Client: The site we want to cover poses a mixed chemical problem. Much of it is greasy and aromatic, with F27, F47, F51, W79 and F83 on the target's helices. Set among these are polar and charged residues: Q52, H55, Q65, H84, K90 and R102. A binder has to bury the first group without leaving the second unsatisfied. The target is a carboxymuconolactone decarboxylase from Pseudomonadota, and the sequence may be one domain of it.

Target sequence: MSSYPVHTIESAPAQSKPVLQQLLQAFGLIPNIAAKMAASPVLINGFIGLFQRVHASSLTEPQIQTLLLTNAVANASEWPVAFHTALALKEGVHPADVDAIRHGILPDDAGLAALSALARTLIEKRGRLAESDQRRFLEAGFSAEQIPFASMSRFRRSSWIATGTF

The binder is a 69-residue minibinder with three helices and a long tail.

Starting design: NYLFDLIFFMYESFDKEERKQVKKHLKKLLKESTDPGSSSILKLALIFVDEYDSDDSSFDFDMEDFEDQ

The two are predicted to dock like this:
């Protein structure tokens, strides 16, 4: 029961308190899994910080939603597929490209295709990239620093929920 | 806004009471929102959490339903 957010924040390590306050504001509560992560400030700040950095990165919102939709499709996660479909459309991804990604097909837009291919490769190869995979990404006009953000596709919610590991 | 991606990444890990509280909070944020972009995303978020909470194991989203939001 998350009816005790003040006690959760007060009992947490000092360096976990700011991010717990942010979650309380965003969700209206501190989720039990976040309370468990907060025992390690490195873990909770790293996890939440990854989401913050993706949205502060040079990736555009259409590109971010393309990565997240590809991840959802590759993981066969029906609800996230539906949600990221809606967001990709709202952010201006062409409906034909969104439909392609939903069916495991690369979109026609070259930049989105490179992102979708990278995300799928990272899932299929469990984060191991061949030099040719990385070269295709760079030749599409992306930078090497953007590769780690595509690694968000490696967070498997079912494994994370079941074991508490990424 | 990274918080919406985070909410939907974590929502399946919430228990039933946590999902109720999150939905109540999203409704409050929508009521308080004065920015059309934020209001649109909040309405979308509420549609999807309502569908998840309906105990329907399959989520049927039609791309044309989105265009009216």
């Amino acid at each position: 029961m998350s009816s005790y957010p003040v006690h959760t924040i007060e009992s947490a390590p000092a360096q976990s308190k700011p991010v717990l306050q942010q979650l309380l504001q965003a969700f209206g509560l501190i989720p039990n899994i976040a309370a468990k992560m907060a025992a390690s400030p490195v873990l909770i700040n790293g996890f939440i910080g990854l989401f913050q950095r993706v949205h502060a990165s040079s990736l555009t919102e259409p590109q971010i939603q393309t990565l997240l939709l590809t991840n959802a499709v590759a993981n066969a996660s029906e609800w996230p597929v539906a949600f990221h479909t809606a967001l990709a459309l709202k952010e201006g991804v062409h409906p034909a490209d969104v439909d392609a990604i939903r069916h495991g097909i690369l979109p026609d837009d070259a930049g989105l295709a490179a992102l979708s291919a990278l995300a799928r490769t990272l899932i299929e190869k469990r984060g191991r990239l061949a030099e040719s995979d990385q070269r295709r990404f760079l030749e599409a006009g992306f930078s090497a620093e953007q590769i780690p953000f595509a690694s968000m596709s490696r967070f498997r919610r079912s494994s994370w929920i079941a074991t508490g590991t990424f | 806004n990274y918080l919406f991606d985070l909410i939907f990444f974590m929502y399946e890990s919430f228990d039933k009471e946590e999902r109720k509280q999150v939905k109540k909070h999203l409704k409050k944020l929508l009521k308080e929102s004065t920015d059309p972009g934020s209001s649109s995303i909040l309405k979308l978020a509420l549609i999807f959490v309502d569908e998840y909470d309906s105990d329907d194991s399959s989520f049927d989203f039609d791309m044309e339903d989105f265009e009216d939001q």

Consultant: One caution first: the structures and binding effects we discuss are a prediction model's output, presumably reasonable guesses, and none has been measured. The starting design has no predicted placement on the target that can be trusted, so its contacts are unknown.

Client: Then take F9K + I41V on that start. Binder residue 9 is in helix 1 and residue 41 in helix 3. What they touch beforehand can't be said. How does the pair fare?

Consultant: It is a predicted loss, so the start remains the running best. There is still no trustworthy placement, and so no contacts to compare. A charged lysine may suit a greasy surface poorly, but the swaps come together and neither can be blamed alone.

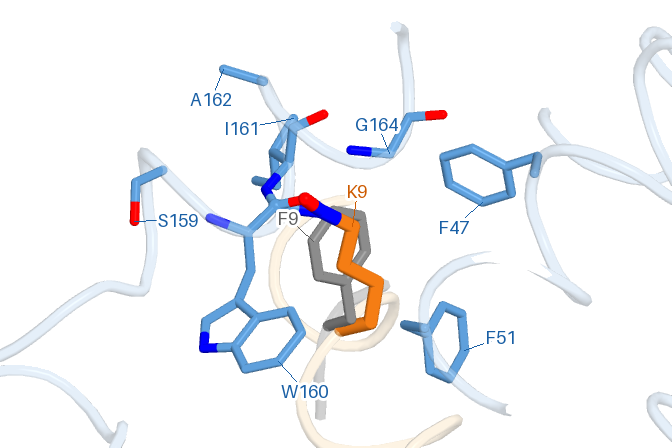
F9K in orange over the old side chain in gray, with target residues including F47, F51 and W160 in blue. The close-ups each come from a single predicted structure, whose polar contacts are dashed; the text goes by what most predictions agree on, which may be fewer bonds.

Client: The next design is F9W + E51K, also on the start. It puts a larger aromatic at 9 and reverses a charge at 51, in helix 3. Again, the old contacts are unknown.

Consultant: This one is a predicted gain, and it becomes the running best. A confident pose appears. Binder W9 packs against the target's F51, N71, A72 and P80 and hydrogen-bonds to H84, while its backbone hydrogen-bonds to R157. K51 has no steady contact with the target. Tryptophan's size and its ability to hydrogen-bond plausibly suit this mixed pocket, though the pair isn't separated.

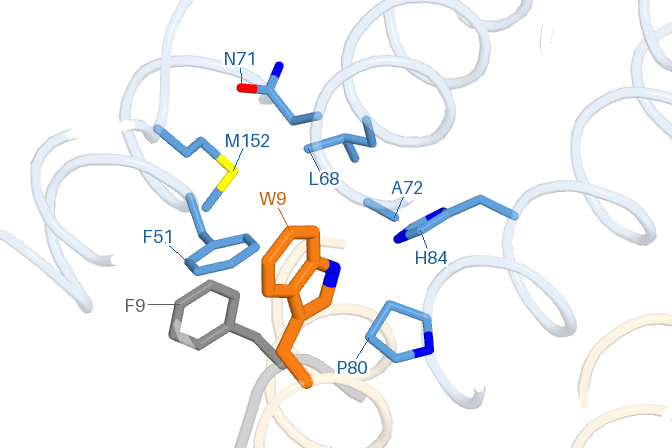
F9W, with target residues F51, N71, A72, P80 and H84 among those drawn.

Client: Now W9H + M10L. You have just given W9's contacts. Its neighbor M10 packs on the target's P31, A34 and F47. Would a smaller, more polar ring at 9 and a branched side chain at 10 serve?

Consultant: The prediction is a loss, and the running best stands. The confident pose disappears, so the new contacts can't be read. Histidine offers less greasy surface than tryptophan, which may matter, but M10L could contribute too.

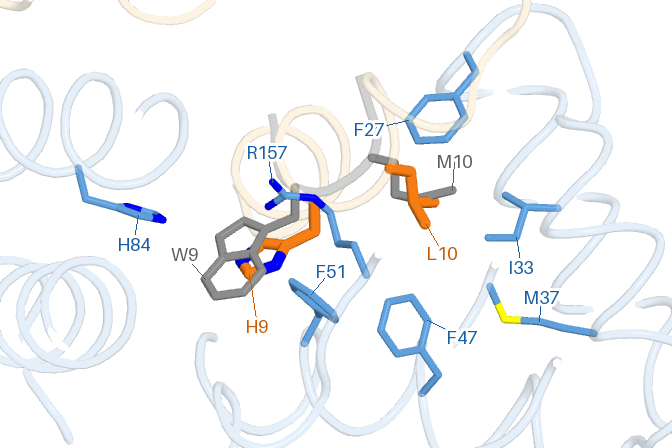
W9H and M10L, with target residues including F27, F47, F51 and H84.

Client: What about Y2T + Y52F? Binder Y2, near the start of helix 1, packs on the target's F51, Q52 and H55 and hydrogen-bonds to Q52. Y52, in helix 3, packs on the target's W79.

Consultant: That pair also brings a predicted loss, and the running best is unchanged. The pose is no longer confident. Threonine is much smaller than tyrosine and probably can't cover the same patch. Y52F removes only a hydroxyl, yet its share of the loss stays unknown.

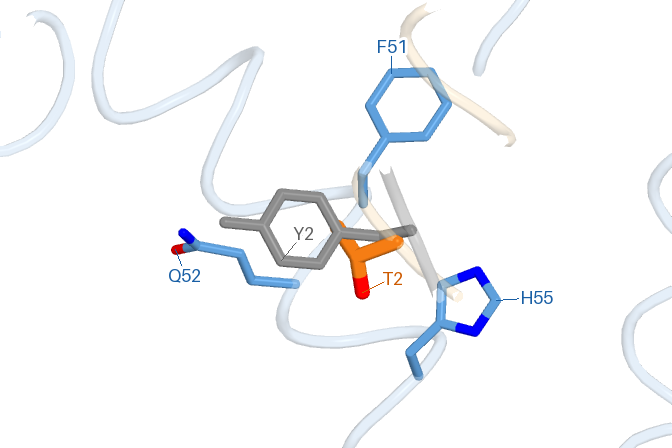
Y2T, with the target's F51, Q52 and H55.

Client: Next comes I41T alone. In the running best, binder I41 packs on the target's L87. The swap trades a greasy side chain for a smaller, more polar one.

Consultant: A predicted gain follows, and I41T is carried forward. T41 itself only grazes the target's K90. Elsewhere, binder M10 picks up F27 and loses A34, F61 reaches R102, and E18 lets go of P31. A polar side chain may be more at ease near a lysine, but the contacts don't really account for the gain.

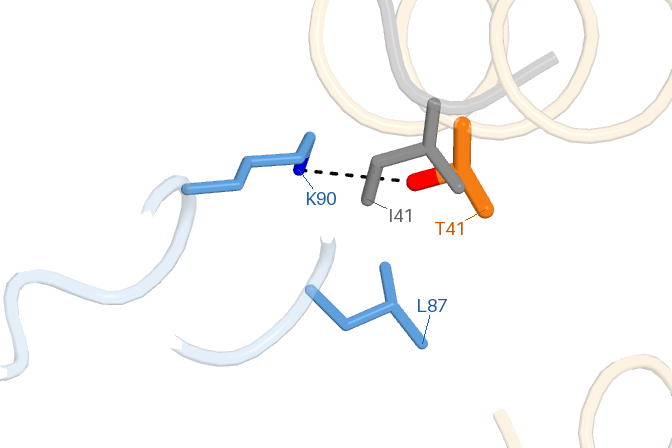
I41T, with the target's L87 and K90.

Client: Back to position 9, with W9F on the new running best. W9 now packs on the target's F51, N71, A72, P80, H84 and M152, and it hydrogen-bonds to H84. Phenylalanine keeps an aromatic ring but is smaller.

Consultant: The predicted loss is large, and the swap is dropped. F9 packs on the target's F47, F51 and W160, leaving N71, A72, P80, H84 and M152. It has no side-chain group to hydrogen-bond to H84. Lost size and lost polarity are both likely reasons.

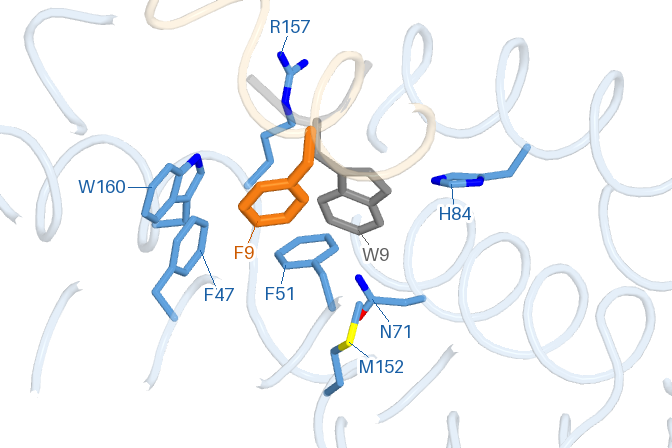
W9F, with target residues including F47, F51, N71, H84 and W160.

Client: E17G is a different kind of test. Binder E17 sits in helix 2 and has no steady contact with the target. Does removing its whole side chain matter?

Consultant: Hardly: the prediction shows no real change, and the running best keeps its place. G17 makes no steady contact either, although binder E18 nearby regains the target's P31. The position probably points away from the interface.

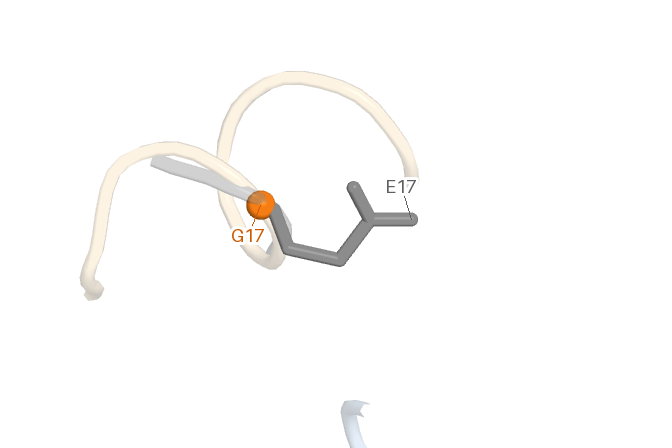
E17G, where no target residue is close enough to be drawn.

Client: And F8L, in helix 1? Binder F8 packs on the target's W79 and F83, and its backbone hydrogen-bonds to W79.

Consultant: It comes out as a predicted loss, so F8 stays. L8 keeps the backbone hydrogen bond and the packing on F83, but no longer packs on W79. Leucine is greasy but not aromatic, which probably makes it a poorer partner for that tryptophan.

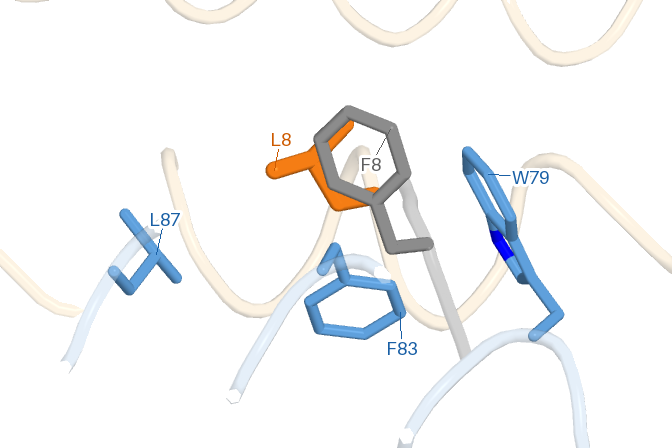
F8L, with the target's W79, F83 and L87.

Client: Let me try Y52M by itself. Y52 packs on the target's W79, and methionine is also long and fairly greasy.

Consultant: Here the predicted loss is large, and Y52 is retained. M52 still packs on W79, and binder K51 now does too, while binder F8 loses it. Methionine lacks tyrosine's ring and hydroxyl, which may weaken the match, but the contacts don't explain so large a drop.

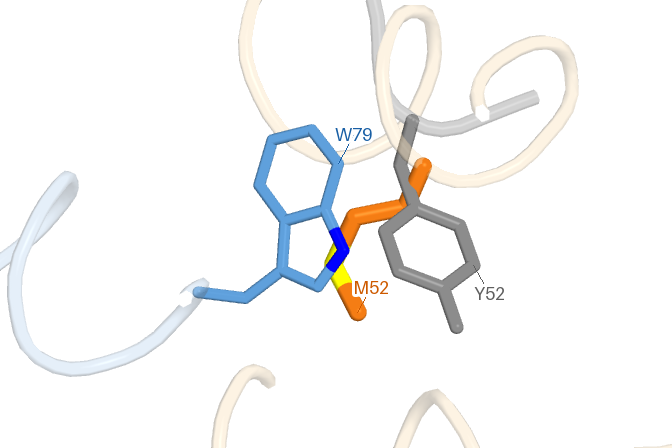
Y52M, with the target's W79.

Client: Y2H, then. Y2 still packs on the target's F51, Q52 and H55 and hydrogen-bonds to Q52. Histidine is a smaller ring, but it can hydrogen-bond.

Consultant: The model predicts a large loss, and the running best holds. H2 packs only on H55, so F51, Q52 and the hydrogen bond all go. A smaller, more polar ring probably covers this patch less well.

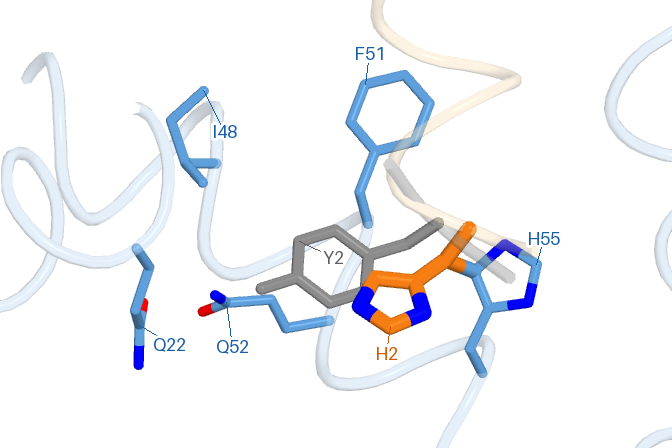
Y2H, with target residues including I48, F51, Q52 and H55.

Client: D5E changes only length, since both side chains are acidic. Binder D5, in helix 1, packs on the target's F51, H55 and H84 and hydrogen-bonds to H55. What does the longer acid do?

Consultant: It gives a large predicted gain and becomes the running best. E5 hydrogen-bonds to both H55 and Q65, and it packs on H55, F83, H84 and L87, giving up F51. The extra length, with the same charge, plausibly lets it reach more of the target's polar groups. There is a cost nearby: binder Y2 loses its hydrogen bond to Q52.

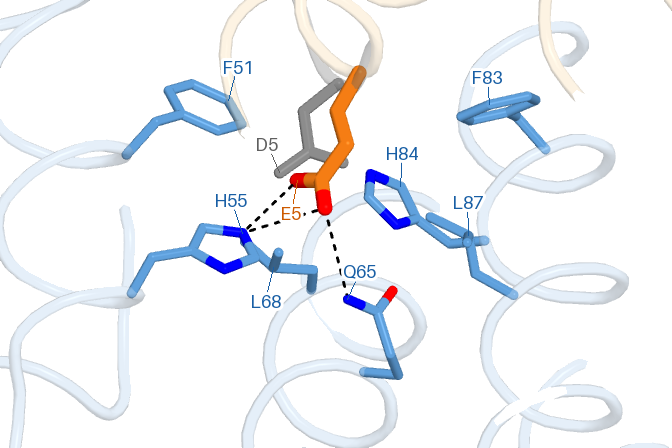
D5E, with target residues including H55, Q65, F83, H84 and L87.

Client: With E5 in place, consider Y2W. Y2 still packs on the target's F51, Q52 and H55. Could a bigger aromatic cover more?

Consultant: It does cover more, yet the result is a predicted loss, and Y2 stays. W2 keeps all three contacts and adds I48. The contacts therefore don't explain the outcome; perhaps the bulkier ring fits less comfortably.

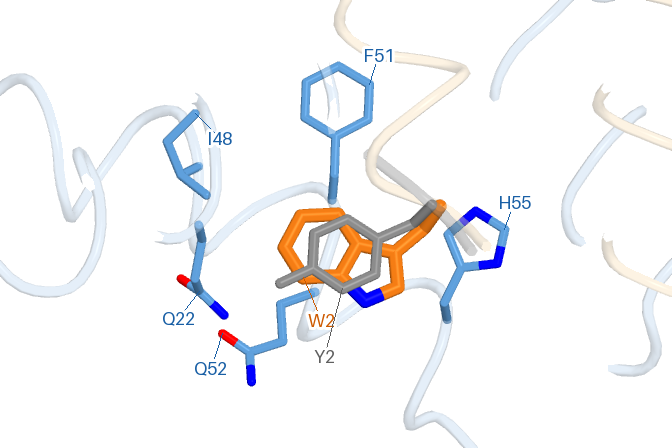
Y2W, with target residues including I48, F51, Q52 and H55.

Client: W9H came paired with M10L before. Alone, on the current running best, it replaces a W9 that packs on the target's F51, N71, A72, P80, H84 and M152 and hydrogen-bonds to H84.

Consultant: Alone, it is a large predicted loss, and W9 is kept. H9 preserves the hydrogen bond to H84 but packs only on P80. That hydrogen bond evidently isn't enough in the model; the lost greasy surface is the likelier reason.

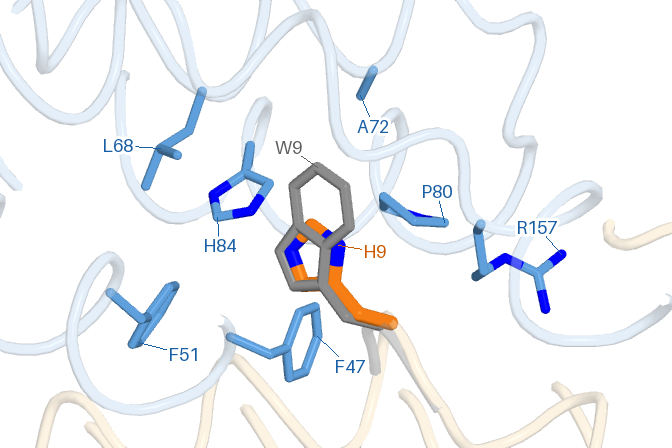
W9H, with target residues including F51, A72, P80 and H84.

Client: I7L is a gentle swap in helix 1. Binder I7 packs on the target's F27, and leucine is its isomer.

Consultant: The two are predicted to be about equal, so the running best isn't replaced. L7 packs on F27 as well. Similar size and greasiness would explain that, with only small contact shifts elsewhere.

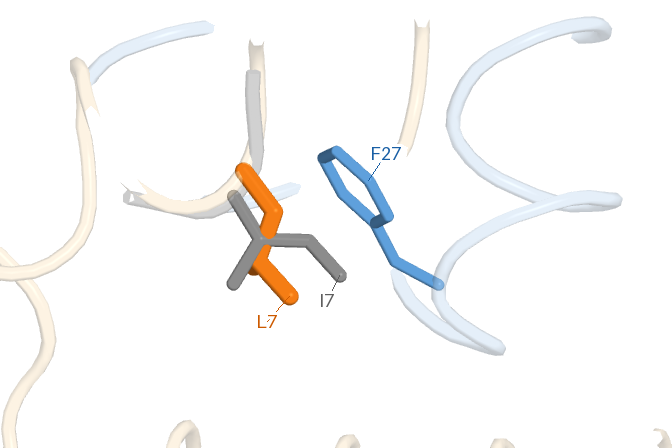
I7L, with the target's F27.

Client: Suppose Y2W + W9H go in together. Y2 packs on the target's F51, Q52 and H55; W9 has the broad contacts and the H84 hydrogen bond we just covered. Might a large ring at 2 make up for a small one at 9?

Consultant: The model says no, with a large predicted loss, and the running best survives. W2 again adds I48. H9 packs on F51, F83 and H84, this time without the hydrogen bond. Each swap is also a predicted loss alone, so the likely reading is that extra bulk at 2 doesn't replace W9's surface.

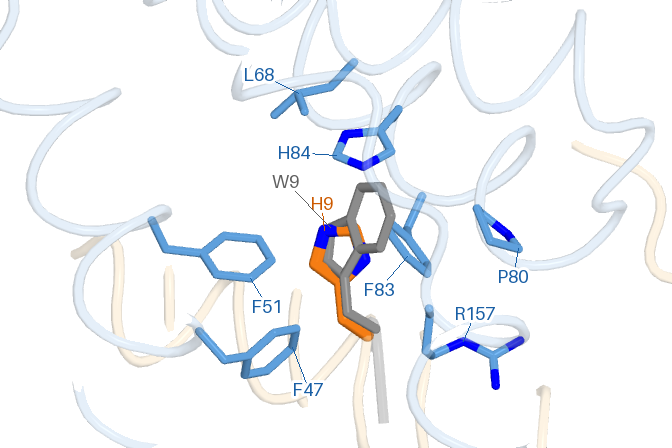
W9H from the Y2W + W9H design, with target residues including F51, P80, F83 and H84.

Client: Now I7V + L44A, which trims two greasy side chains. I7 packs on the target's F27. L44, in helix 3, packs on the target's F83, A86 and L87.

Consultant: The predicted loss is large, and neither swap is adopted. The confident pose is gone, so no new contacts can be given. Both swaps remove greasy bulk, which is a plausible cause, but the effects can't be divided between them.

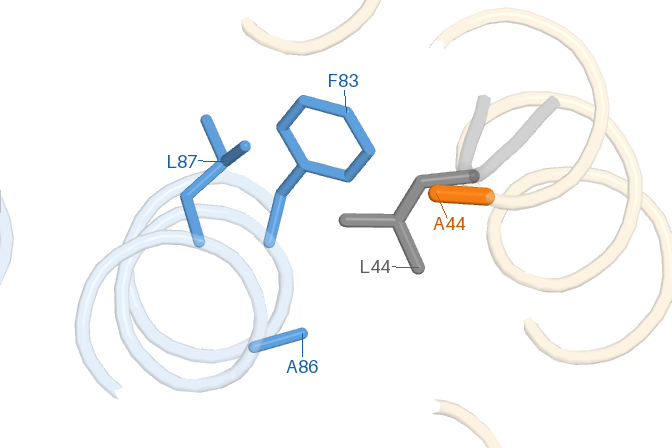
L44A laid onto the earlier pose, with the target's F83, A86 and L87.

Client: So which design finishes on top, and what does it carry?

Consultant: The D5E design does. Relative to the start it carries D5E, F9W, I41T and E51K, and it is a large predicted gain over that start, with a confident interface.

Final design: NYLFELIFWMYESFDKEERKQVKKHLKKLLKESTDPGSSSTLKLALIFVDKYDSDDSSFDFDMEDFEDQ

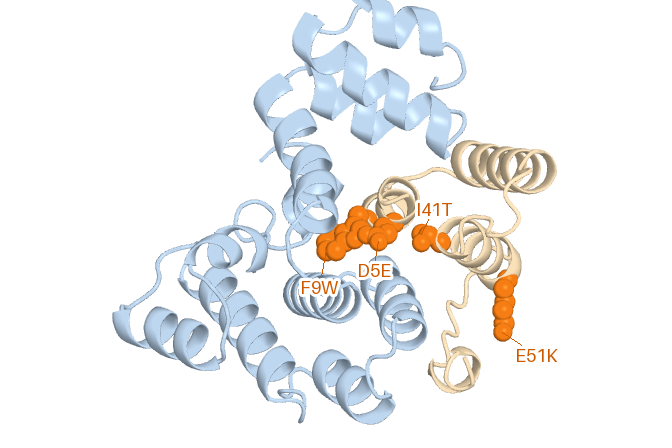
The whole final complex, target in pale blue and binder in pale orange, with the side chains that differ from the start as orange spheres.

Client: What does this target want from a binder, then?

Consultant: The predictions favor a helix 1 that is mostly greasy and aromatic, with a few well-placed polar groups. Position 9 favors tryptophan: phenylalanine and histidine each do worse alone, so it seems to need both broad packing and a polar group near the target's H84. Position 5 favors glutamate over aspartate, for its reach to H55 and Q65. Position 2 favors tyrosine. Histidine covers less there, and tryptophan covers more without helping, so more contact isn't always better. Position 8 favors phenylalanine, against the target's W79 and F83. Position 7 wants a greasy side chain, and isoleucine and leucine look interchangeable.

In helix 3, tyrosine is favored over methionine at 52, beside W79; phenylalanine there is tested only alongside Y2T, so the hydroxyl's value is open. L44 packs on F83, A86 and L87, and trimming it looks risky, though that rests on a paired swap. Threonine is favored over isoleucine at 41, for reasons the contacts leave unclear. E51K arrives with F9W, so its own value is unknown. Position 17, away from the target, looks tolerant.

What to avoid, then, is shrinking the large side chains that cover the target's aromatic patch, or counting on one hydrogen bond to make up for lost packing. Lysine at 9 also looks unpromising, but it is tried only with I41V, in a design without a confident pose.